Mutating an antibody Fv against a Gynuella sunshinyii protein

The target was a putative transcriptional regulator, possibly just one domain of it: MRKQLPDNIHLNIFPLPPVLSQQQFSEYVGVSSDTVRGWVEQRTLPTIKIGRQRYINIVGLTDALNNGKSRFCKGDYKS

The starting Fv was: VH: QVQLQESGPGLVKPSETLSLTCSVSGGSLRDYRWTWIRQPPGKGLEWVGYIYYSGTAEYNPSLKSRITISVAPSKNHFSLELTSMTAADTAVYYCARPKAPLTGSLEYWGQGTLVTVSS VL: DIVMTQSPVSLPVTPGEPASISCNSSQSLLGYFNLNYLDWYLQKPGQSPKLMIYLASNRAFGVPDRFSGSGSGTDFTLKISRVEAEDVGVYYCMQSVEPPYTFGPGTRVDIK

The site combined an N-terminal loop (Pro6 to Leu16), helical residues including Phe25, Tyr28, Val29 and Trp39, and a C-terminal loop around Phe72. Antibody residues are marked HC (heavy chain) or LC (light chain), and unmarked residues are the target's. Numbering runs sequentially along each chain. All structures and outcomes here were computed, so real binding may differ. Each design was compared with the template, meaning the best design up to then.

HC R33Q with HC L102P ranked far lower, and no reliable complex emerged. HC Arg33 had rested on Asn8, while HC Leu102 had contacted Leu11, Phe14, Tyr28 and Val29 and made a backbone hydrogen bond to Tyr28. Proline lacks an amide hydrogen and restricts the backbone, which may have disrupted that arrangement.

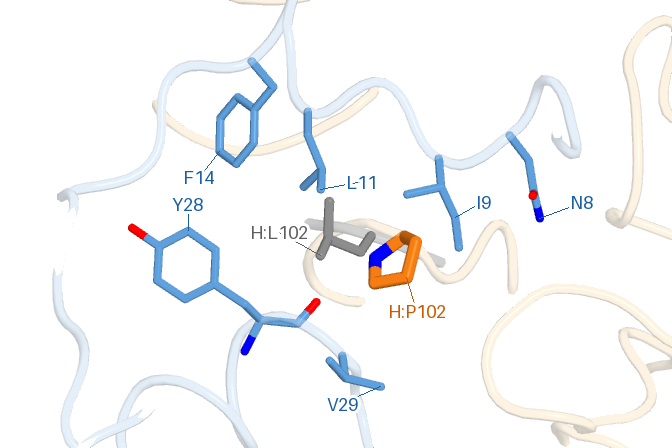
HC L102P overlaid on the template's pose near Leu11, Phe14, Tyr28 and Val29, with the old side chain gray, the new one orange and target residues blue. Only one of the repeated predictions is pictured each time, with dashes for its possible hydrogen bonds; the text follows the consensus of the predictions, so the two can differ.

With LC Y32A, F33A and L35A, computed binding went down sharply and the pose became uncertain. LC Tyr32 had covered Leu5, Pro6, Ile9 and Leu65, and LC Leu35 had touched Val31 and Trp39. LC Phe33 had sat among Phe25, Val29, Trp39, Leu45, Leu61 and Phe72. Three methyl groups presumably could not cover so much hydrophobic surface.

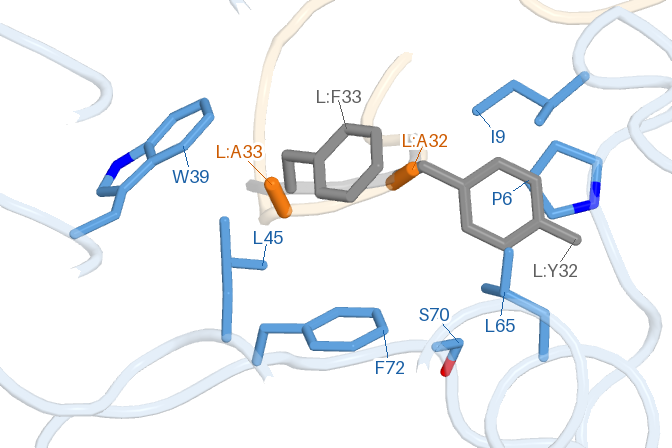
LC F33A and Y32A overlaid on the template's pose beside Ile9, Trp39, Leu45 and Phe72.

LC Y32V plus LC S96N was predicted to improve binding greatly and became the template. LC Val32 kept Ile9 and Leu65, traded Leu5 and Pro6 for Ser70 and Phe72, and formed a backbone hydrogen bond with Phe72. The smaller side chain may have let the two backbones approach. LC Asn96 lost the serine's backbone bond to Asn8, so valine looked the likelier contributor, though it was not tested alone.

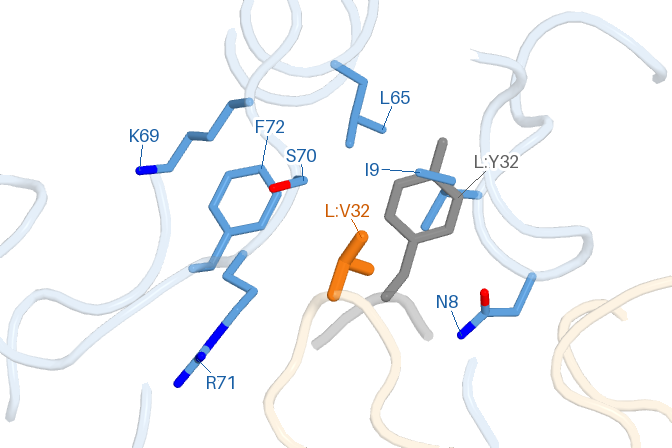
LC Y32V beside Ile9, Leu65, Ser70 and Phe72.

HC Y50Q, HC P101A and LC Y101F together were predicted to be damaging. Both tyrosines had hydrogen-bonded to Asp7, and neither replacement held a contact. HC Arg33 also lost its salt bridge there. HC Ala101 added Phe14 and a backbone bond to Tyr28, but that apparently did not offset losing all three Asp7 partners at once.

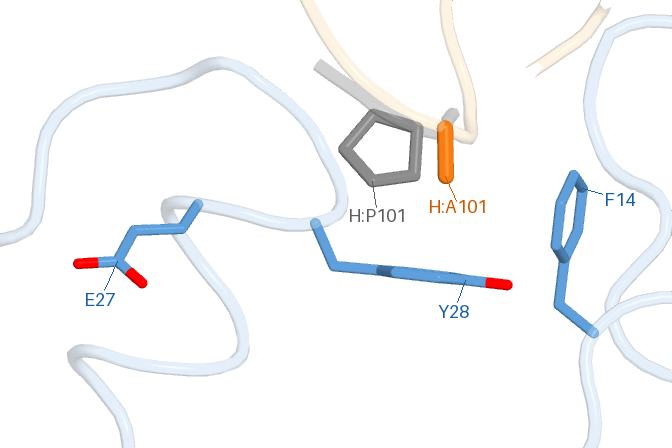
HC P101A near Phe14 and Tyr28.

Computed binding went down with HC Y52L, LC G31K and LC E98M. HC Leu52 retained the tyrosine's contacts with Ile13 and Phe14, and both new LC side chains reached Pro6. However, HC Thr56 left Ile13, and LC Val32 lost Ser70 and its bond to Phe72. Replacing the flexible glycine next door may have shifted that loop.

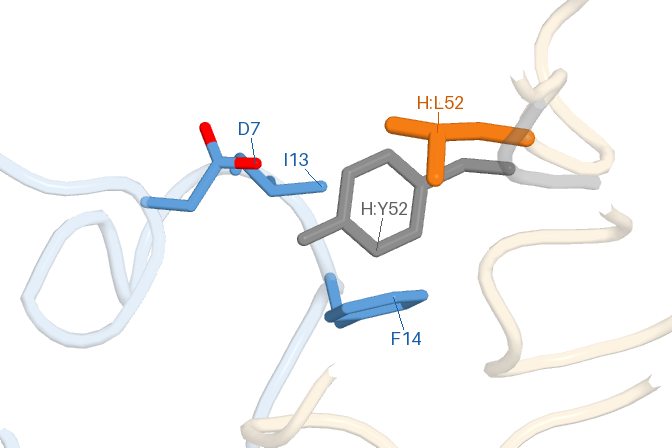
HC Y52L against Ile13 and Phe14.

The pair LC V32T and F33L ranked lower. The more polar threonine touched Pro6, Ile9 and Leu65 but gave up Ser70 and Phe72, including the backbone bond. Leucine lost Val29, Leu45 and Leu61, suggesting that it underfilled the pocket the ring had occupied.

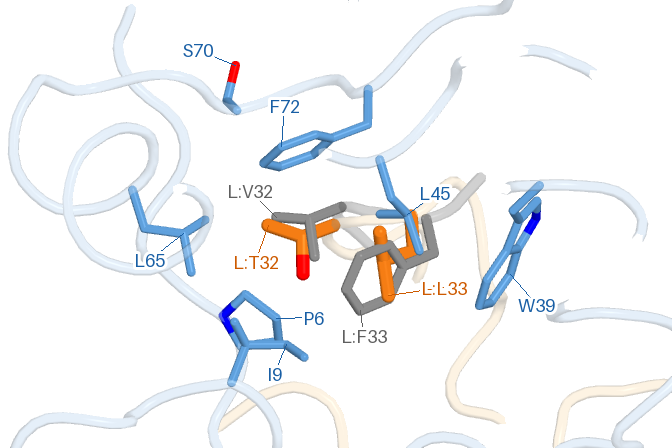
LC F33L and V32T among Ile9, Trp39, Leu45 and Phe72.

HC D31Q, LC L35M and LC Y37F were predicted to impair binding. HC Gln31 gained firmer contact with Phe14, and LC Met35 swapped Val31 for Val29 while keeping Trp39. Without a hydroxyl, LC Phe37 could no longer hydrogen-bond to Asn8. HC Leu102 also slipped off Leu11 and Phe14, so several small losses may have added up.

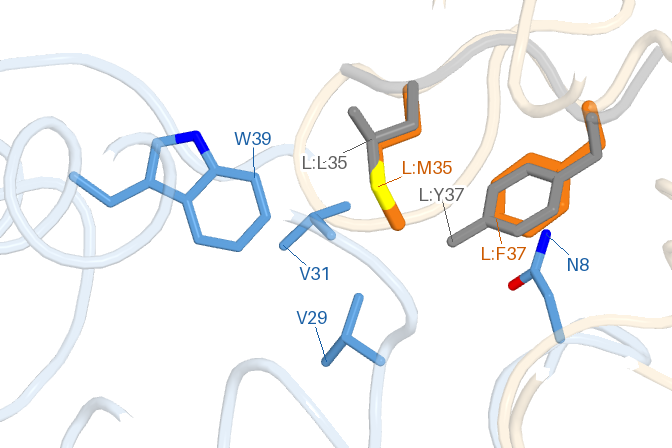
LC L35M and Y37F with Asn8, Val29, Val31 and Trp39.

Computed binding went up with HC R33K, HC L102W and LC N34G, and this design became the template. HC Trp102 kept Leu11, Tyr28, Val29 and the backbone bond, lost Phe14, and added Asn8, Ile9, Leu16 and Phe25. The broad indole probably filled this hydrophobic hollow better. HC Lys33 preserved the Asp7 salt bridge, and HC Tyr52 gained a hydrogen bond to His10, while LC Gly34 gave up the asparagine's bond to Phe72.

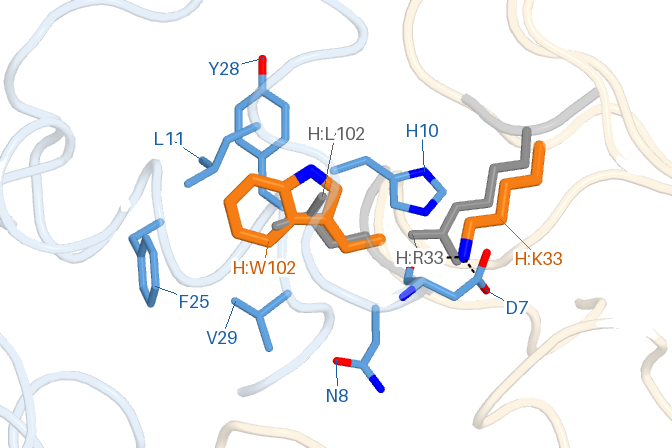
HC L102W and R33K with Asp7, Asn8, Leu11, Phe25 and Tyr28.

LC V32L with F33Y ranked far lower, leaving no trustworthy pose to inspect. The valine had lain against Ser70 and Phe72, and the phenylalanine in a largely nonpolar pocket. Burying a hydroxyl there could be costly, although the longer leucine may also have interfered.

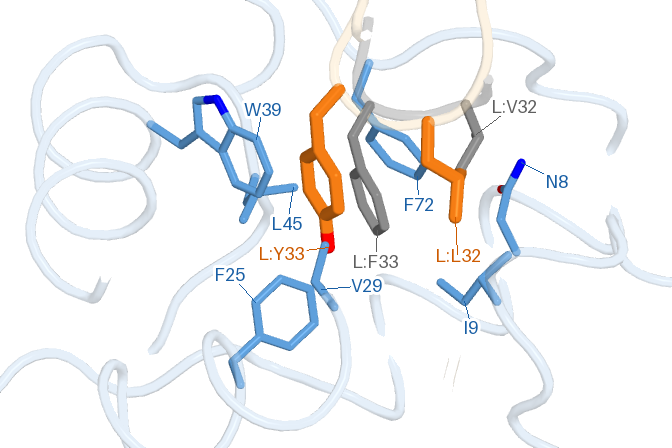
LC F33Y and V32L overlaid on the template's pose near Phe25, Trp39, Leu45 and Phe72.

HC S54E, LC N96S and LC Y101N were predicted to be tolerated, with little net change, and the template stayed. HC Glu54 settled against Ile13, which serine had only grazed, and LC Ser96 regained its backbone bond to Asn8. LC Asn101 lost the tyrosine's hold on Asp7. Gains and losses may have cancelled.

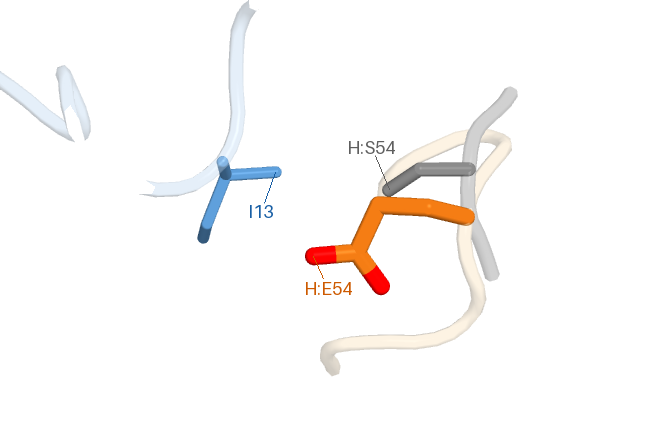
HC S54E next to Ile13.

LC V32Y combined with F33L was predicted to be highly damaging, and the complex could not be modelled with confidence. Tyrosine had been compatible with a bound pose at the start, but alongside LC Phe33. Removing both that ring and the valine against Phe72 probably left the loop poorly anchored.

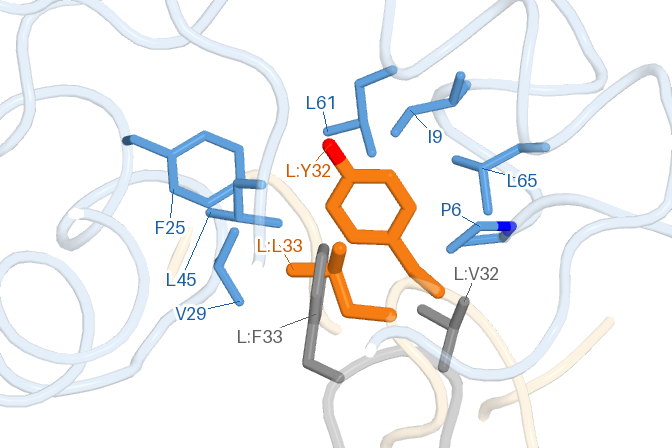
LC F33L and V32Y near Pro6, Ile9, Phe25 and Leu45.

HC Y50H, HC S54E and LC L55F ranked higher and were carried forward as the template. LC Phe55 lay against Gly30 and Val31, which leucine had scarcely reached, plausibly because a flat ring suits the open surface at a glycine. HC Glu54 again met Ile13, and HC Trp102 added Leu61. HC His50 dropped the tyrosine's bond to Asp7, so that bond appeared dispensable.

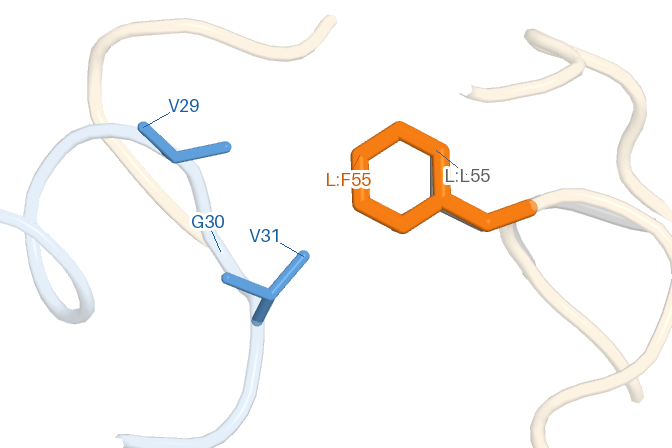
LC L55F beside Gly30 and Val31.

Computed binding went down steeply with HC Y52I, HC T103R and LC Y101G, and no dependable pose remained. HC Tyr52 had hydrogen-bonded to His10 and covered Ile13 and Phe14, while LC Tyr101 had bonded to Asn8. Neither new side chain could make such bonds. Arginine also added bulk and charge where HC Thr103 had brushed Asn8 and Val29.

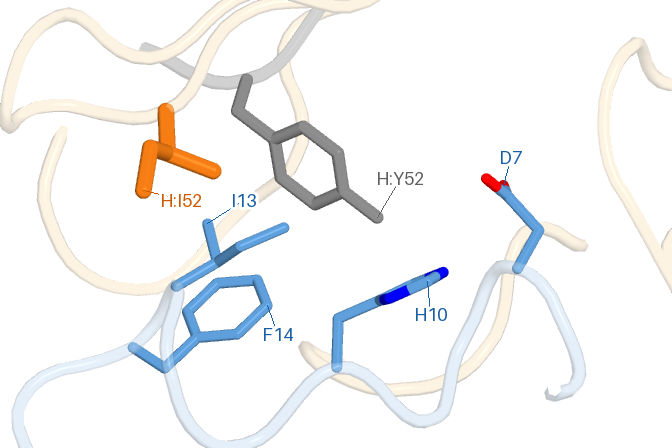
HC Y52I near His10, Ile13 and Phe14.

HC Y52D, HC W102L and LC V32Y were predicted to impair binding severely. HC Asp52 lost His10, Ile13 and Phe14, a patch probably ill suited to a short charged side chain. HC Leu102 held only Tyr28 and Val29. LC Tyr32 touched more residues than valine but lacked the backbone bond to Phe72.

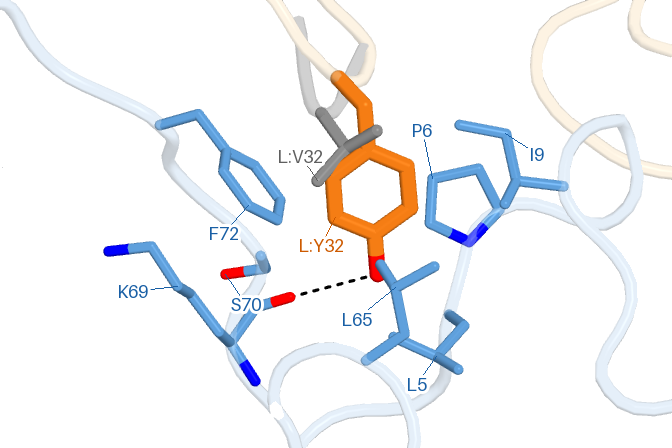
LC V32Y among Leu5, Pro6, Ile9, Leu65 and Phe72.

The design with HC Y53K, HC W102V and LC F55T ranked far lower. HC Val102 kept Tyr28, Val29 and the backbone bond but no longer reached Ile9, Leu11, Leu16, Phe25 or Leu61. LC Thr55 left Gly30 and Val31, HC Lys53 lost a faint contact with Phe14, and two hydrogen bonds to Asn8 disappeared. The backbone bond seemed insufficient without the surrounding packing.

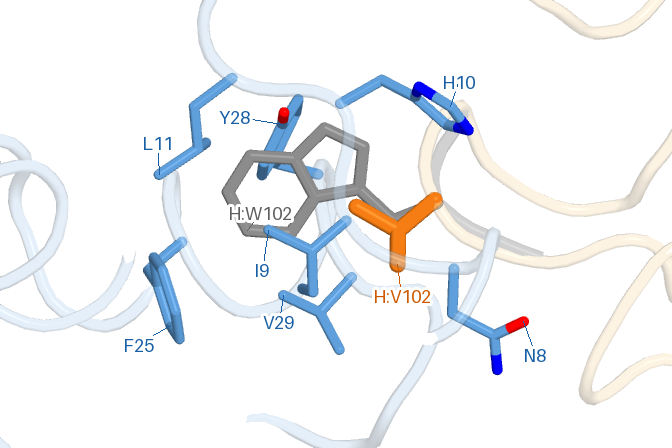
HC W102V with Ile9, Leu11, Phe25, Tyr28 and Val29.

HC T56Y, LC L30D and LC F33L were predicted to be strongly damaging. HC Tyr56 stayed on Ile13, but HC Tyr52 and HC Glu54 came off it. LC Asp30 turned a packing contact with Arg71 into a salt bridge. That apparently could not compensate, as LC Leu33 lost Ile9, Phe25, Leu45 and Leu61.

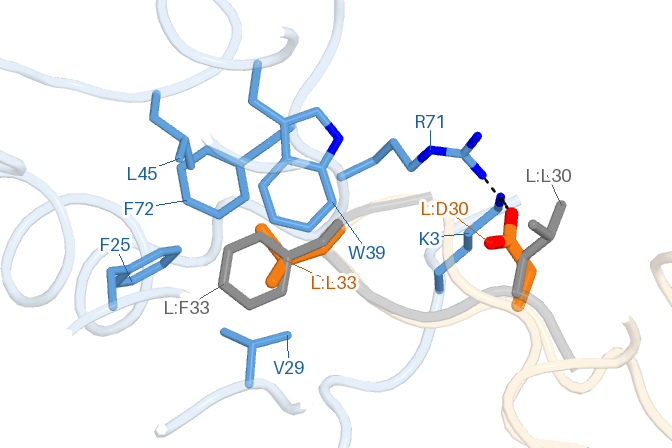
LC F33L and L30D with Phe25, Trp39, Leu45, Arg71 and Phe72.

The best design overall carried HC R33K, Y50H, S54E and L102W with LC Y32V, N34G, L55F and S96N. It ranked far higher than the start and had a confidently predicted interface: VH: QVQLQESGPGLVKPSETLSLTCSVSGGSLRDYKWTWIRQPPGKGLEWVGHIYYEGTAEYNPSLKSRITISVAPSKNHFSLELTSMTAADTAVYYCARPKAPWTGSLEYWGQGTLVTVSS VL: DIVMTQSPVSLPVTPGEPASISCNSSQSLLGVFGLNYLDWYLQKPGQSPKLMIYFASNRAFGVPDRFSGSGSGTDFTLKISRVEAEDVGVYYCMQNVEPPYTFGPGTRVDIK

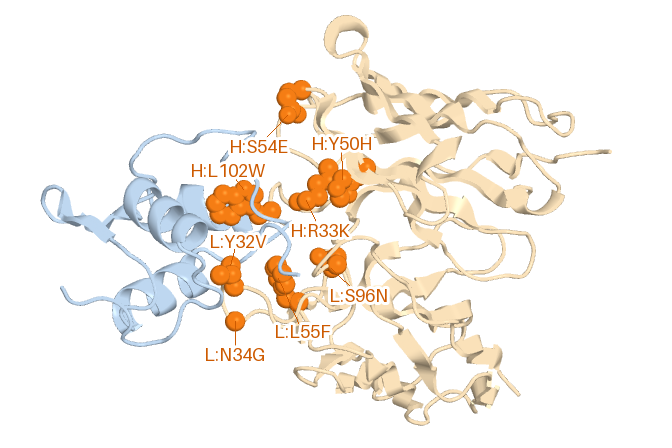
The final complex, with the target pale blue, the Fv pale orange and the side chains that differ from the start as orange spheres.

The predictions favored two aromatic anchors: LC Phe33 in the pocket around Phe25, Trp39, Leu45 and Phe72, and HC Trp102 among Ile9, Leu11, Leu16 and Tyr28. They also favored a compact valine at LC 32 with its backbone bonded to Phe72, HC Tyr52 over His10, Ile13 and Phe14, nonpolar cover for Gly30 and Val31 from LC Phe55 and LC Leu35, and hydrogen-bond partners for Asn8. Individual bonds to Asp7 seemed more expendable. The changes to avoid were shrinking either anchor, adding a hydroxyl at LC 33, putting proline at HC 102 and removing the ring at HC 52. Every design combined mutations, so these preferences for single positions remain inferences.